# Side-chain requirements for a nanobody against a bacterial HicB-like antitoxin

The site considered on this bacterial HicB-like antitoxin domain-containing protein posed a mixed chemical problem. Its strands offered backbone groups and small apolar side chains, the adjoining helical surface offered leucines and a histidine, and acidic residues lay on both. A nanobody had to cover the apolar surface while compensating any polar groups that it took away from water.

Target sequence: MRYLVVIEKGSDNYSAYLPDVPGCVAAGRTPEETLQLLAEALELHLEGLKEDGLPIPTPTSVANYIEIEHVSAG

Starting nanobody sequence: EVQLVESGGGLVQPGGSLRLSCAASGRTFSIDIMAWYRQAPGKGRELVAGITSRGTADYADSVKGRFTISRDNAKNTLYLQMNSLRPEDTAVYYCVALTEGAAFSPYGLRAGKDYWGQGTLVTVSS

A model of the two together, with the target as the first chain:
């Protein structure tokens, strides 16, 4: 089972979240560090849901890109 | 070297509202996540809410729908709007800044380095 992760670049850091698992967030200095931190938080979160008898979220999100032609001025 | 100063605590009746503030100073551009924790007398500290620099927020189940965390990056200030307060919300509330990599969920928190304020007391009593 795998979940989509979105990593966002900020001014001085990266942040990450999972569209299908609300409540897990991470921030770090590199995309790799941020993903690792998110994975650790996700494990704790899923274990907590199981211990509380709550459902494990189903992965349903996908990501894609749309190509846009650059429009020059003039 | 982040310094945090909380304010806004006090005595309030059940059902009342209170707004906590936390002013951050020092190397505030390095803060990855800010959070509110609370500690009731004789109990351990528990996560109340956390928010990333981009504004993604999450809450402990016990406060969802009643508390709102927010962050003003221009003022380097963290807020907690507490509505529909109950006696069990009585605690010392701590502002926390997480740096050098951080992650949280309602079930756990990780950080490279964490900074804590001195706390502000909230008492909910009839």
């Amino acid at each position: 089972m795998r979940y989509l992760v979105v990593i966002e670049k900020g001014s001085d850091n990266y942040s990450a979240y999972l569209p299908d698992v609300p409540g897990c967030v991470a921030a770090g200095r590199t995309p790799e560090e941020t993903l690792q931190l998110l994975a650790e938080a996700l494990e704790l979160h899923l274990e907590g849901l199981k211990e509380d008898g709550l459902p494990i979220p189903t992965p349903t999100s996908v990501a894609n890109y749309i190509e846009i032609e650059h429009v020059s001025a003039g | 070297e982040v310094q945090l100063v909380e304010s806004g605590g006090g005595l309030v009746q059940p059902g009342g509202s209170l707004r906590l503030s936390c002013a951050a100073s020092g190397r505030t551009f390095s803060i990855d996540i800010m959070a509110w924790y609370r500690q009731a007398p004789g109990k351990g500290r528990e996560l109340v809410a956390g928010i990333t620099s981009r504004g993604t927020a999450d809450y402990a189940d016990s406060v969802k729908g009643r508390f709102t965390i927010s962050r003003d990056n221009a003022k380097n200030t963290l807020y907690l709007q507490m509505n529909s307060l109950r006696p069990e919300d009585t605690a010392v509330y701590y502002c926390v800044a997480l740096t050098e990599g951080a992650a949280f969920s309602p079930y756990g928190l990780r950080a490279g380095k964490d900074y804590w304020g001195q706390g502000t007391l909230v008492t909910v009593s009839s």

Residues were numbered sequentially along each chain, not by an antibody convention. In the starting design, CDR3 paired with the backbone of target Val25 and Ala27 and extended across the helical surface, while CDR1 and CDR2 met the strands and nearby loops. All structures and effects came from computational prediction, and real binding may differ. Each trial made one substitution in the best design so far, termed the reference, and was judged against it.

1. Changing Ala102 to Leu in CDR3 was predicted to be severely damaging, and the starting design remained the reference. Alanine had formed a backbone-to-backbone hydrogen bond with target Ala27. With leucine, the nanobody could not be placed reliably on the target, so no new contacts could be assigned. A possible reason was that such close approach of the backbones left little room for a larger side chain.

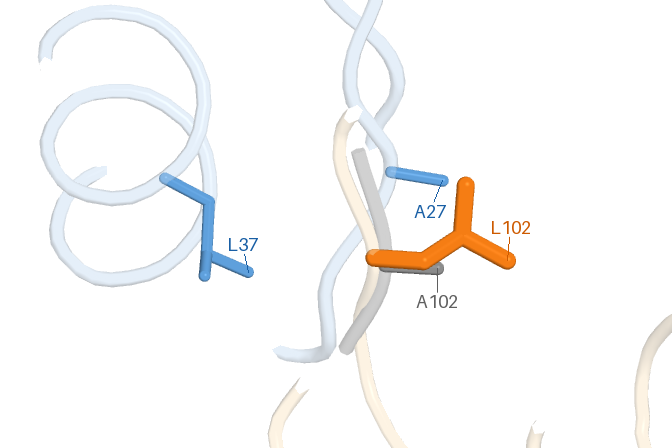
Binder Ala102 to Leu with target Ala27 and Leu37, showing the old side chain in gray, the new one in orange and target residues in blue. Dashes in these pictures mark polar contacts in a single prediction; only those that persist from model to model count as bonds in the text.

2. The variant carrying Arg54 to Asn in CDR2 was predicted to bind better and became the reference. Arginine had formed a salt bridge with target Glu8, whereas asparagine lay against target Ser15 and hydrogen-bonded to it. Binder Thr52 also gained contact with that serine, and binder Ile33 with target Ala26. The shorter polar residue may have let the loops sit closer, outweighing the lost charge pair.

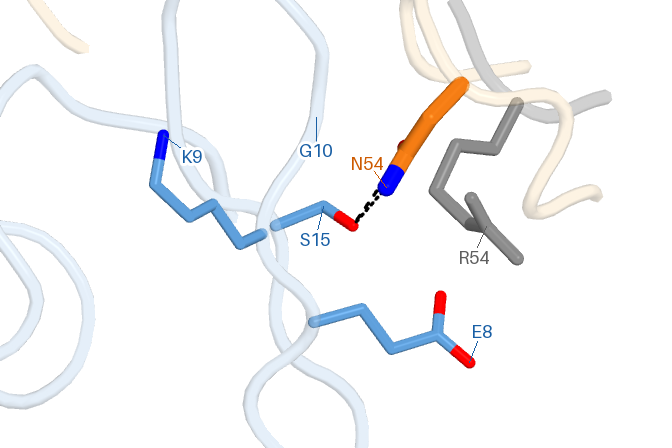
Binder Arg54 to Asn, shown with target Glu8, Lys9, Gly10 and Ser15.

3. The predicted effect of Phe104 to Ile in CDR3 was positive, and the substitution was carried forward. Both residues rested against target Val25 and shared a backbone hydrogen bond with it, but binder Thr52 now reached that valine too. The contacts explained little more, although isoleucine's β-branched side chain favors an extended backbone and may have suited the strand pairing.

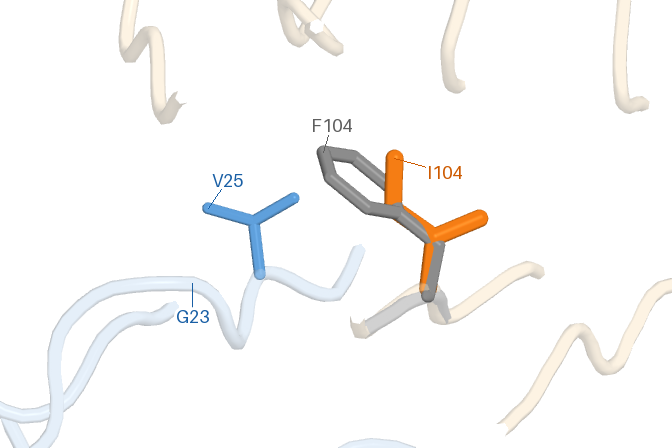
Binder Phe104 to Ile beside target Gly23 and Val25.

4. Thr52 to Gln in CDR2 was predicted to be tolerated without benefit, so threonine stayed. Threonine had fitted against target Ser15 and Val25, while glutamine only grazed these residues and target Ala26 and Ala27. Hydrogen bonds from binder Asp32 to target Asn13 and from binder Asn54 to target Ser15 were among the losses, and binder Arg110 gained contact with target Glu40. These changes did not readily explain the neutral outcome.

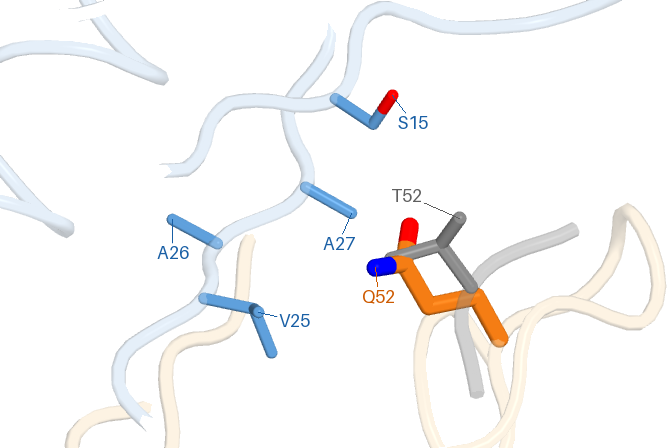
Binder Thr52 to Gln with target Ser15, Val25, Ala26 and Ala27.

5. Gly108 to Thr in CDR3 was predicted to be advantageous and entered the reference. Glycine had scarcely reached target Leu44, but threonine made contact with both Ala41 and Leu44 on the target helix. Binder Ser105 also gained a hydrogen bond to target His45. The added side chain, with its methyl group, probably covered apolar surface that glycine had left open.

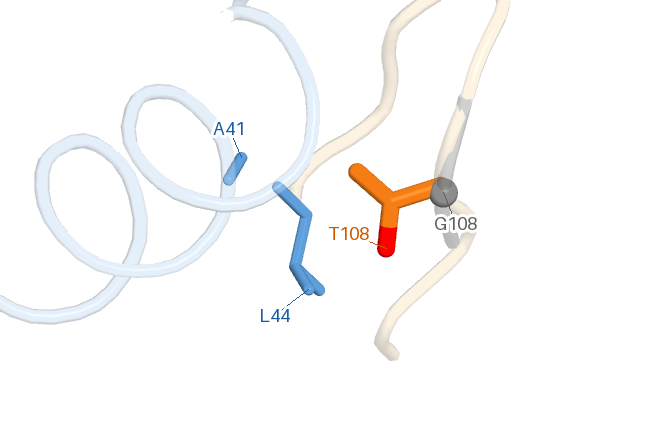
Binder Gly108 to Thr next to target Ala41 and Leu44.

6. With Tyr107 to Gln in CDR3, the nanobody was predicted to bind far worse, and the reference was kept. Tyrosine had lain along target His45, Gly48, Leu49 and Asp52, hydrogen-bonding to the aspartate. Glutamine retained only the histidine and glycine contacts, and binder Ser105 lost its hydrogen bond to target His45. A flexible amide apparently could not replace a broad ring bearing a hydroxyl at its far end.

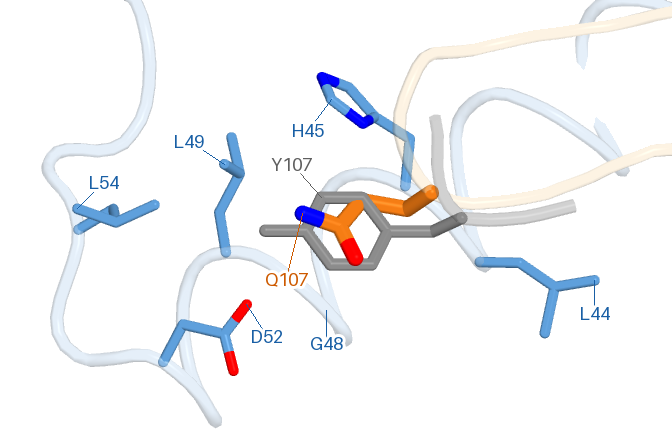
Binder Tyr107 to Gln with target Leu44, His45, Gly48, Leu49, Asp52 and Leu54.

7. Ser30 to Asp in CDR1 had an essentially neutral predicted effect and was not adopted. Serine had lacked any consistent target contact, whereas aspartate made a backbone hydrogen bond with target Arg29. Binder Ile33 gained contact with target Ala27 as binder Thr52 lost contact with target Val25. At the rim of the interface, competition from water may have left the new bond worth little.

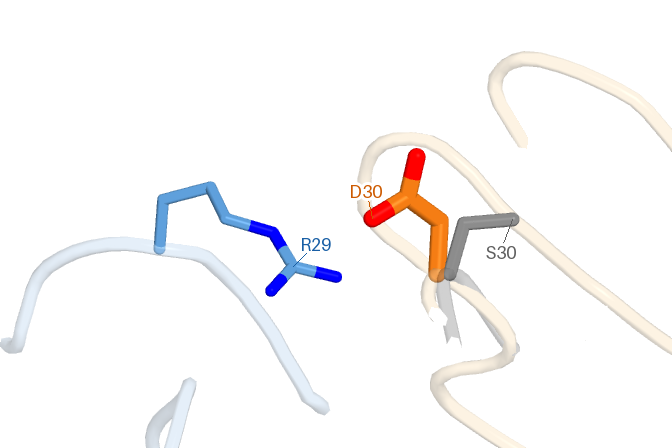
Binder Ser30 to Asp beside target Arg29.

8. The predicted effect of Ala103 to Leu in CDR3 was strongly negative, so alanine was retained. Leucine kept alanine's contacts with target Ala26 and Leu37 and extended to target Glu40 and Ala41. However, binder Thr108 lost contact with target Ala41, and the hydrogen bond from binder Ser105 to target His45 disappeared. The larger residue seemed to gain its extra surface by displacing the rest of the loop.

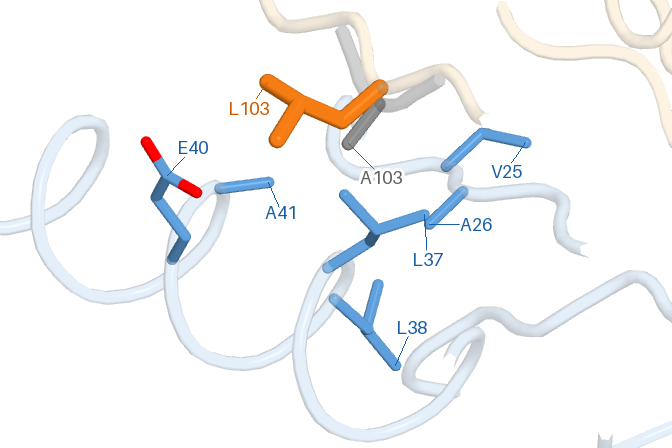
Binder Ala103 to Leu among target Val25, Ala26, Leu37, Leu38, Glu40 and Ala41.

9. Tyr107 to Ser was predicted to be highly damaging and was set aside. Serine hydrogen-bonded to target His45 but gave up the ring's contacts along the helix and its bond to target Asp52. Binder Asn54 and Ser105 also lost hydrogen bonds, to the target Glu8 backbone and target His45 respectively. Together with the glutamine result, this suggested that polarity was insufficient without tyrosine's area and reach.

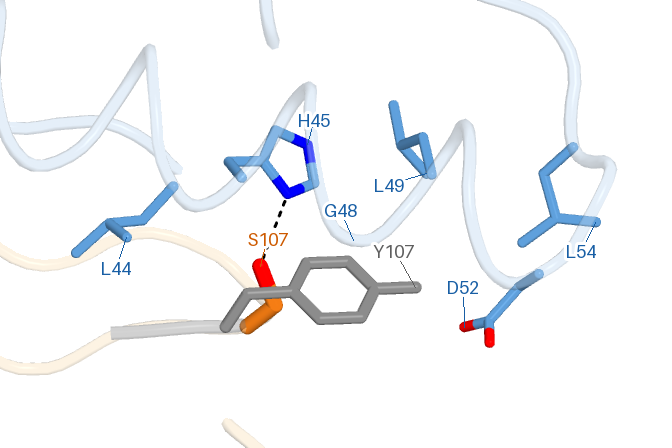
Binder Tyr107 to Ser with target Leu44, His45, Gly48, Leu49, Asp52 and Leu54.

10. The Ala102 to Asp variant was predicted to bind much worse, leaving the reference unchanged. The backbone hydrogen bond with target Ala27 survived, so the contacts did not account for the decline. Partial burial of a carboxylate near target Leu37 may have been costly, and limited space would fit the results for both aspartate and leucine.

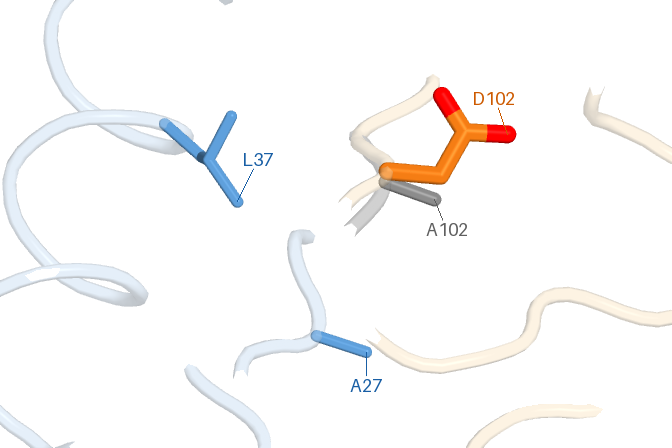
Binder Ala102 to Asp beside target Ala27 and Leu37.

11. Asp58 to Ala in CDR2 had a positive predicted effect, and this variant became the reference. Aspartate had touched target Gly23 and hydrogen-bonded to its backbone, while alanine sat against both Gly23 and Val25 of the target. The gain came despite the loss of that bond and another between binder Thr56 and target Glu8. An uncharged residue plausibly suited this apolar patch because it avoided the cost of stripping water from a carboxylate.

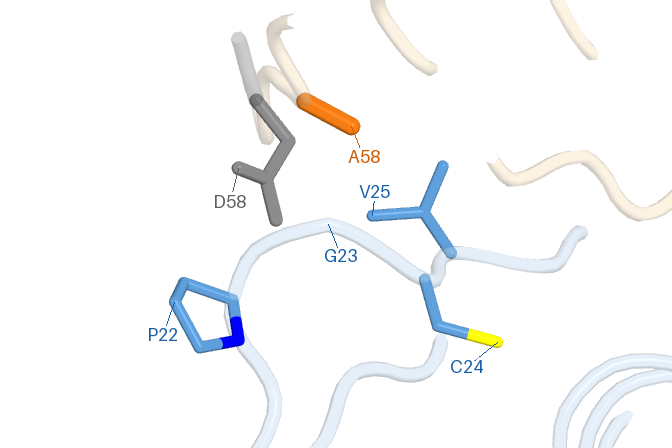
Binder Asp58 to Ala with target Pro22, Gly23, Cys24 and Val25.

12. Ser30 to Glu left predicted binding about the same and was not carried forward. Serine had only brushed target Asp12 in the current reference. Glutamate made a backbone hydrogen bond with target Arg29, which also formed a salt bridge with binder Asp32. As with aspartate at this position, the added polar contacts were perhaps too exposed to matter.

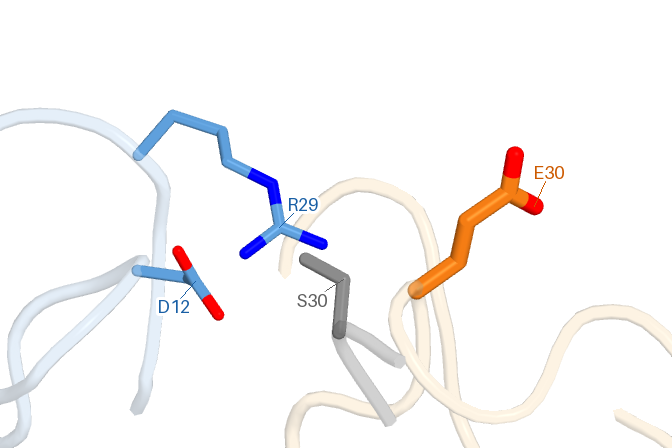
Binder Ser30 to Glu near target Asp12 and Arg29.

13. Ala58 to Ile was predicted to be tolerated, with no advantage to displace the reference. Isoleucine met the same target residues as alanine, Gly23 and Val25. The position thus appeared to have room for a larger apolar group, although a methyl was enough.

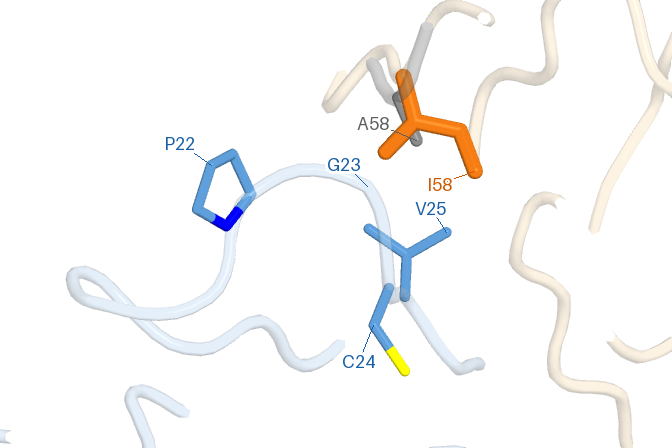
Binder Ala58 to Ile with target Pro22, Gly23, Cys24 and Val25.

14. For Ser105 to Thr in CDR3, the predicted effect was neutral, and serine was kept. Threonine preserved contact with target Cys24 and His45 and added target Ala41, but lacked serine's hydrogen bond to the histidine. Binder Thr56 regained its bond to target Glu8. These gains and losses may have roughly cancelled.

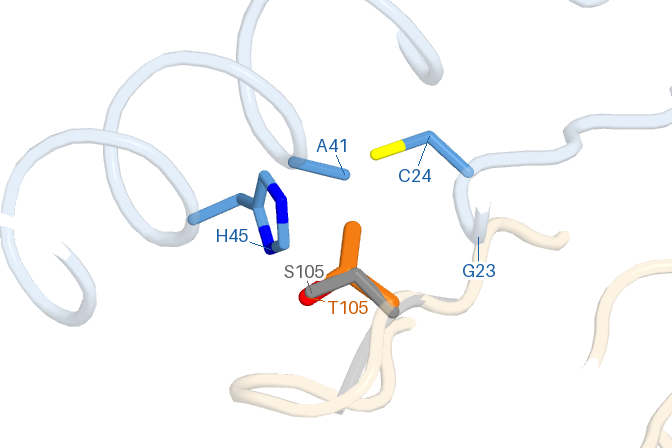
Binder Ser105 to Thr among target Gly23, Cys24, Ala41 and His45.

15. Thr52 to Phe gave a nanobody predicted to bind worse, so the reference stood. Threonine had touched target Ser15 and Val25 and, in this reference, hydrogen-bonded to the serine. The ring lost that bond while spreading onto target Ala26 and Ala27. Despite other gains, binder Asn54 lost its close fit against target Ser15 and its bond to the target Glu8 backbone, and binder Ile33 shifted from target Val25 toward Ala27. A rigid ring may have crowded its neighbors more than flexible glutamine had.

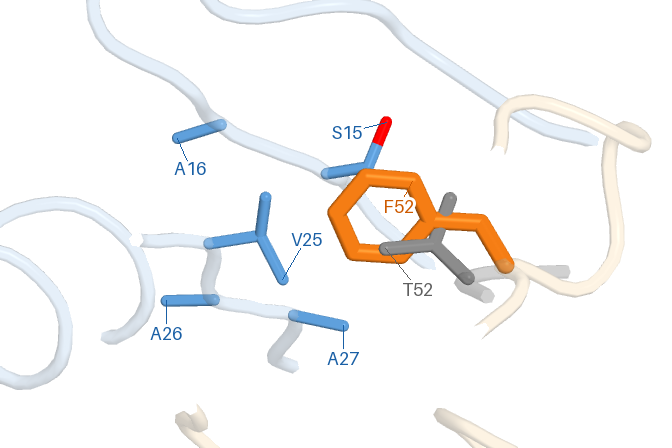
Binder Thr52 to Phe with target Ser15, Ala16, Val25, Ala26 and Ala27.

16. Thr56 to Trp in CDR2 was predicted to make little difference and was not retained. Both residues leaned on target Tyr17. Tryptophan added a hydrogen bond to target Glu8, binder Asn54 exchanged its bond to target Ser15 for one to that glutamate, and binder Ser30 bonded to target Asp12. The position seemed able to accommodate bulk, with the polar contacts rearranging for no net gain.

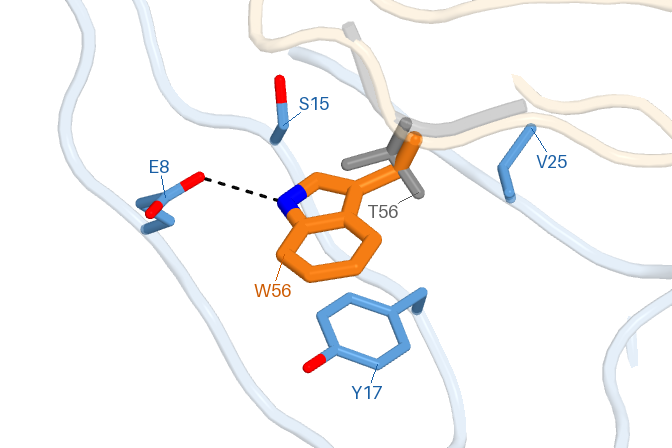
Binder Thr56 to Trp beside target Glu8, Ser15, Tyr17 and Val25.

17. The predicted effect of Asp32 to Ser in CDR1 was negative, and aspartate remained. It had hydrogen-bonded to target Asn13 and rested on target Ala27, both of which serine hardly reached. New contacts of binder Ile33 with target Ala27 and binder Thr56 with target Glu8 did not compensate. Serine was probably too short, although the lost charge may also have contributed.

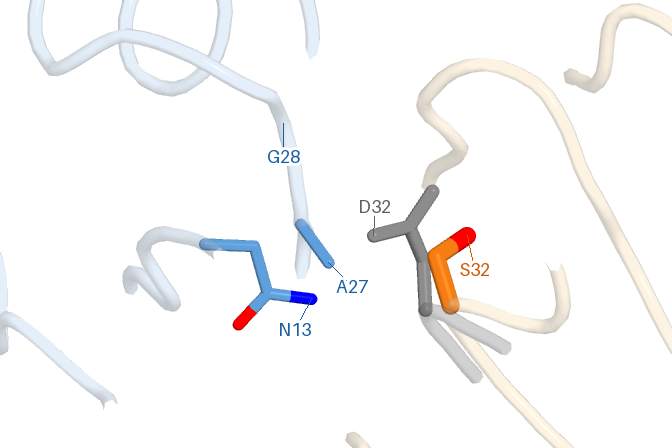
Binder Asp32 to Ser with target Asn13, Ala27 and Gly28.

The best design overall was the reference established in trial 11, which combined Arg54 to Asn, Asp58 to Ala, Phe104 to Ile and Gly108 to Thr. It was predicted to bind far better than the starting nanobody, and its interface was modelled with confidence.

Final nanobody sequence: EVQLVESGGGLVQPGGSLRLSCAASGRTFSIDIMAWYRQAPGKGRELVAGITSNGTAAYADSVKGRFTISRDNAKNTLYLQMNSLRPEDTAVYYCVALTEGAAISPYTLRAGKDYWGQGTLVTVSS

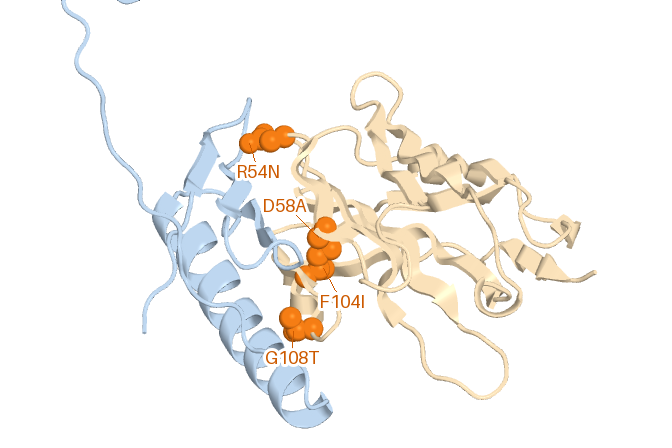
The whole final complex, with the target in pale blue, the binder in pale orange and side chains that differ from the start as orange spheres.

Taken together, the predictions favored a CDR3 that paired with the target strand and covered the neighboring helix. On the binder, this meant small alanines at 102 and 103, isoleucine over phenylalanine at 104, serine or threonine at 105, tyrosine at 107 spanning target His45 to Asp52, and threonine at 108 against target Ala41 and Leu44. In the other loops, they favored compact polar residues, Thr52 and Asn54, near target Ser15, an apolar residue at 58 beside target Val25, and Asp32 within reach of target Asn13. Binder positions 30 and 56 accepted the substitutions tried without benefit.

The predictions weighed most heavily against enlarging binder residue 102 or 103 and against removing the ring at 107. They also disfavored phenylalanine at 52, arginine at 54, aspartate at 58 and serine at 32. Additional contacts alone were a poor guide, and the modelled target appeared to prefer side chains that fitted the available space without disturbing their neighbors.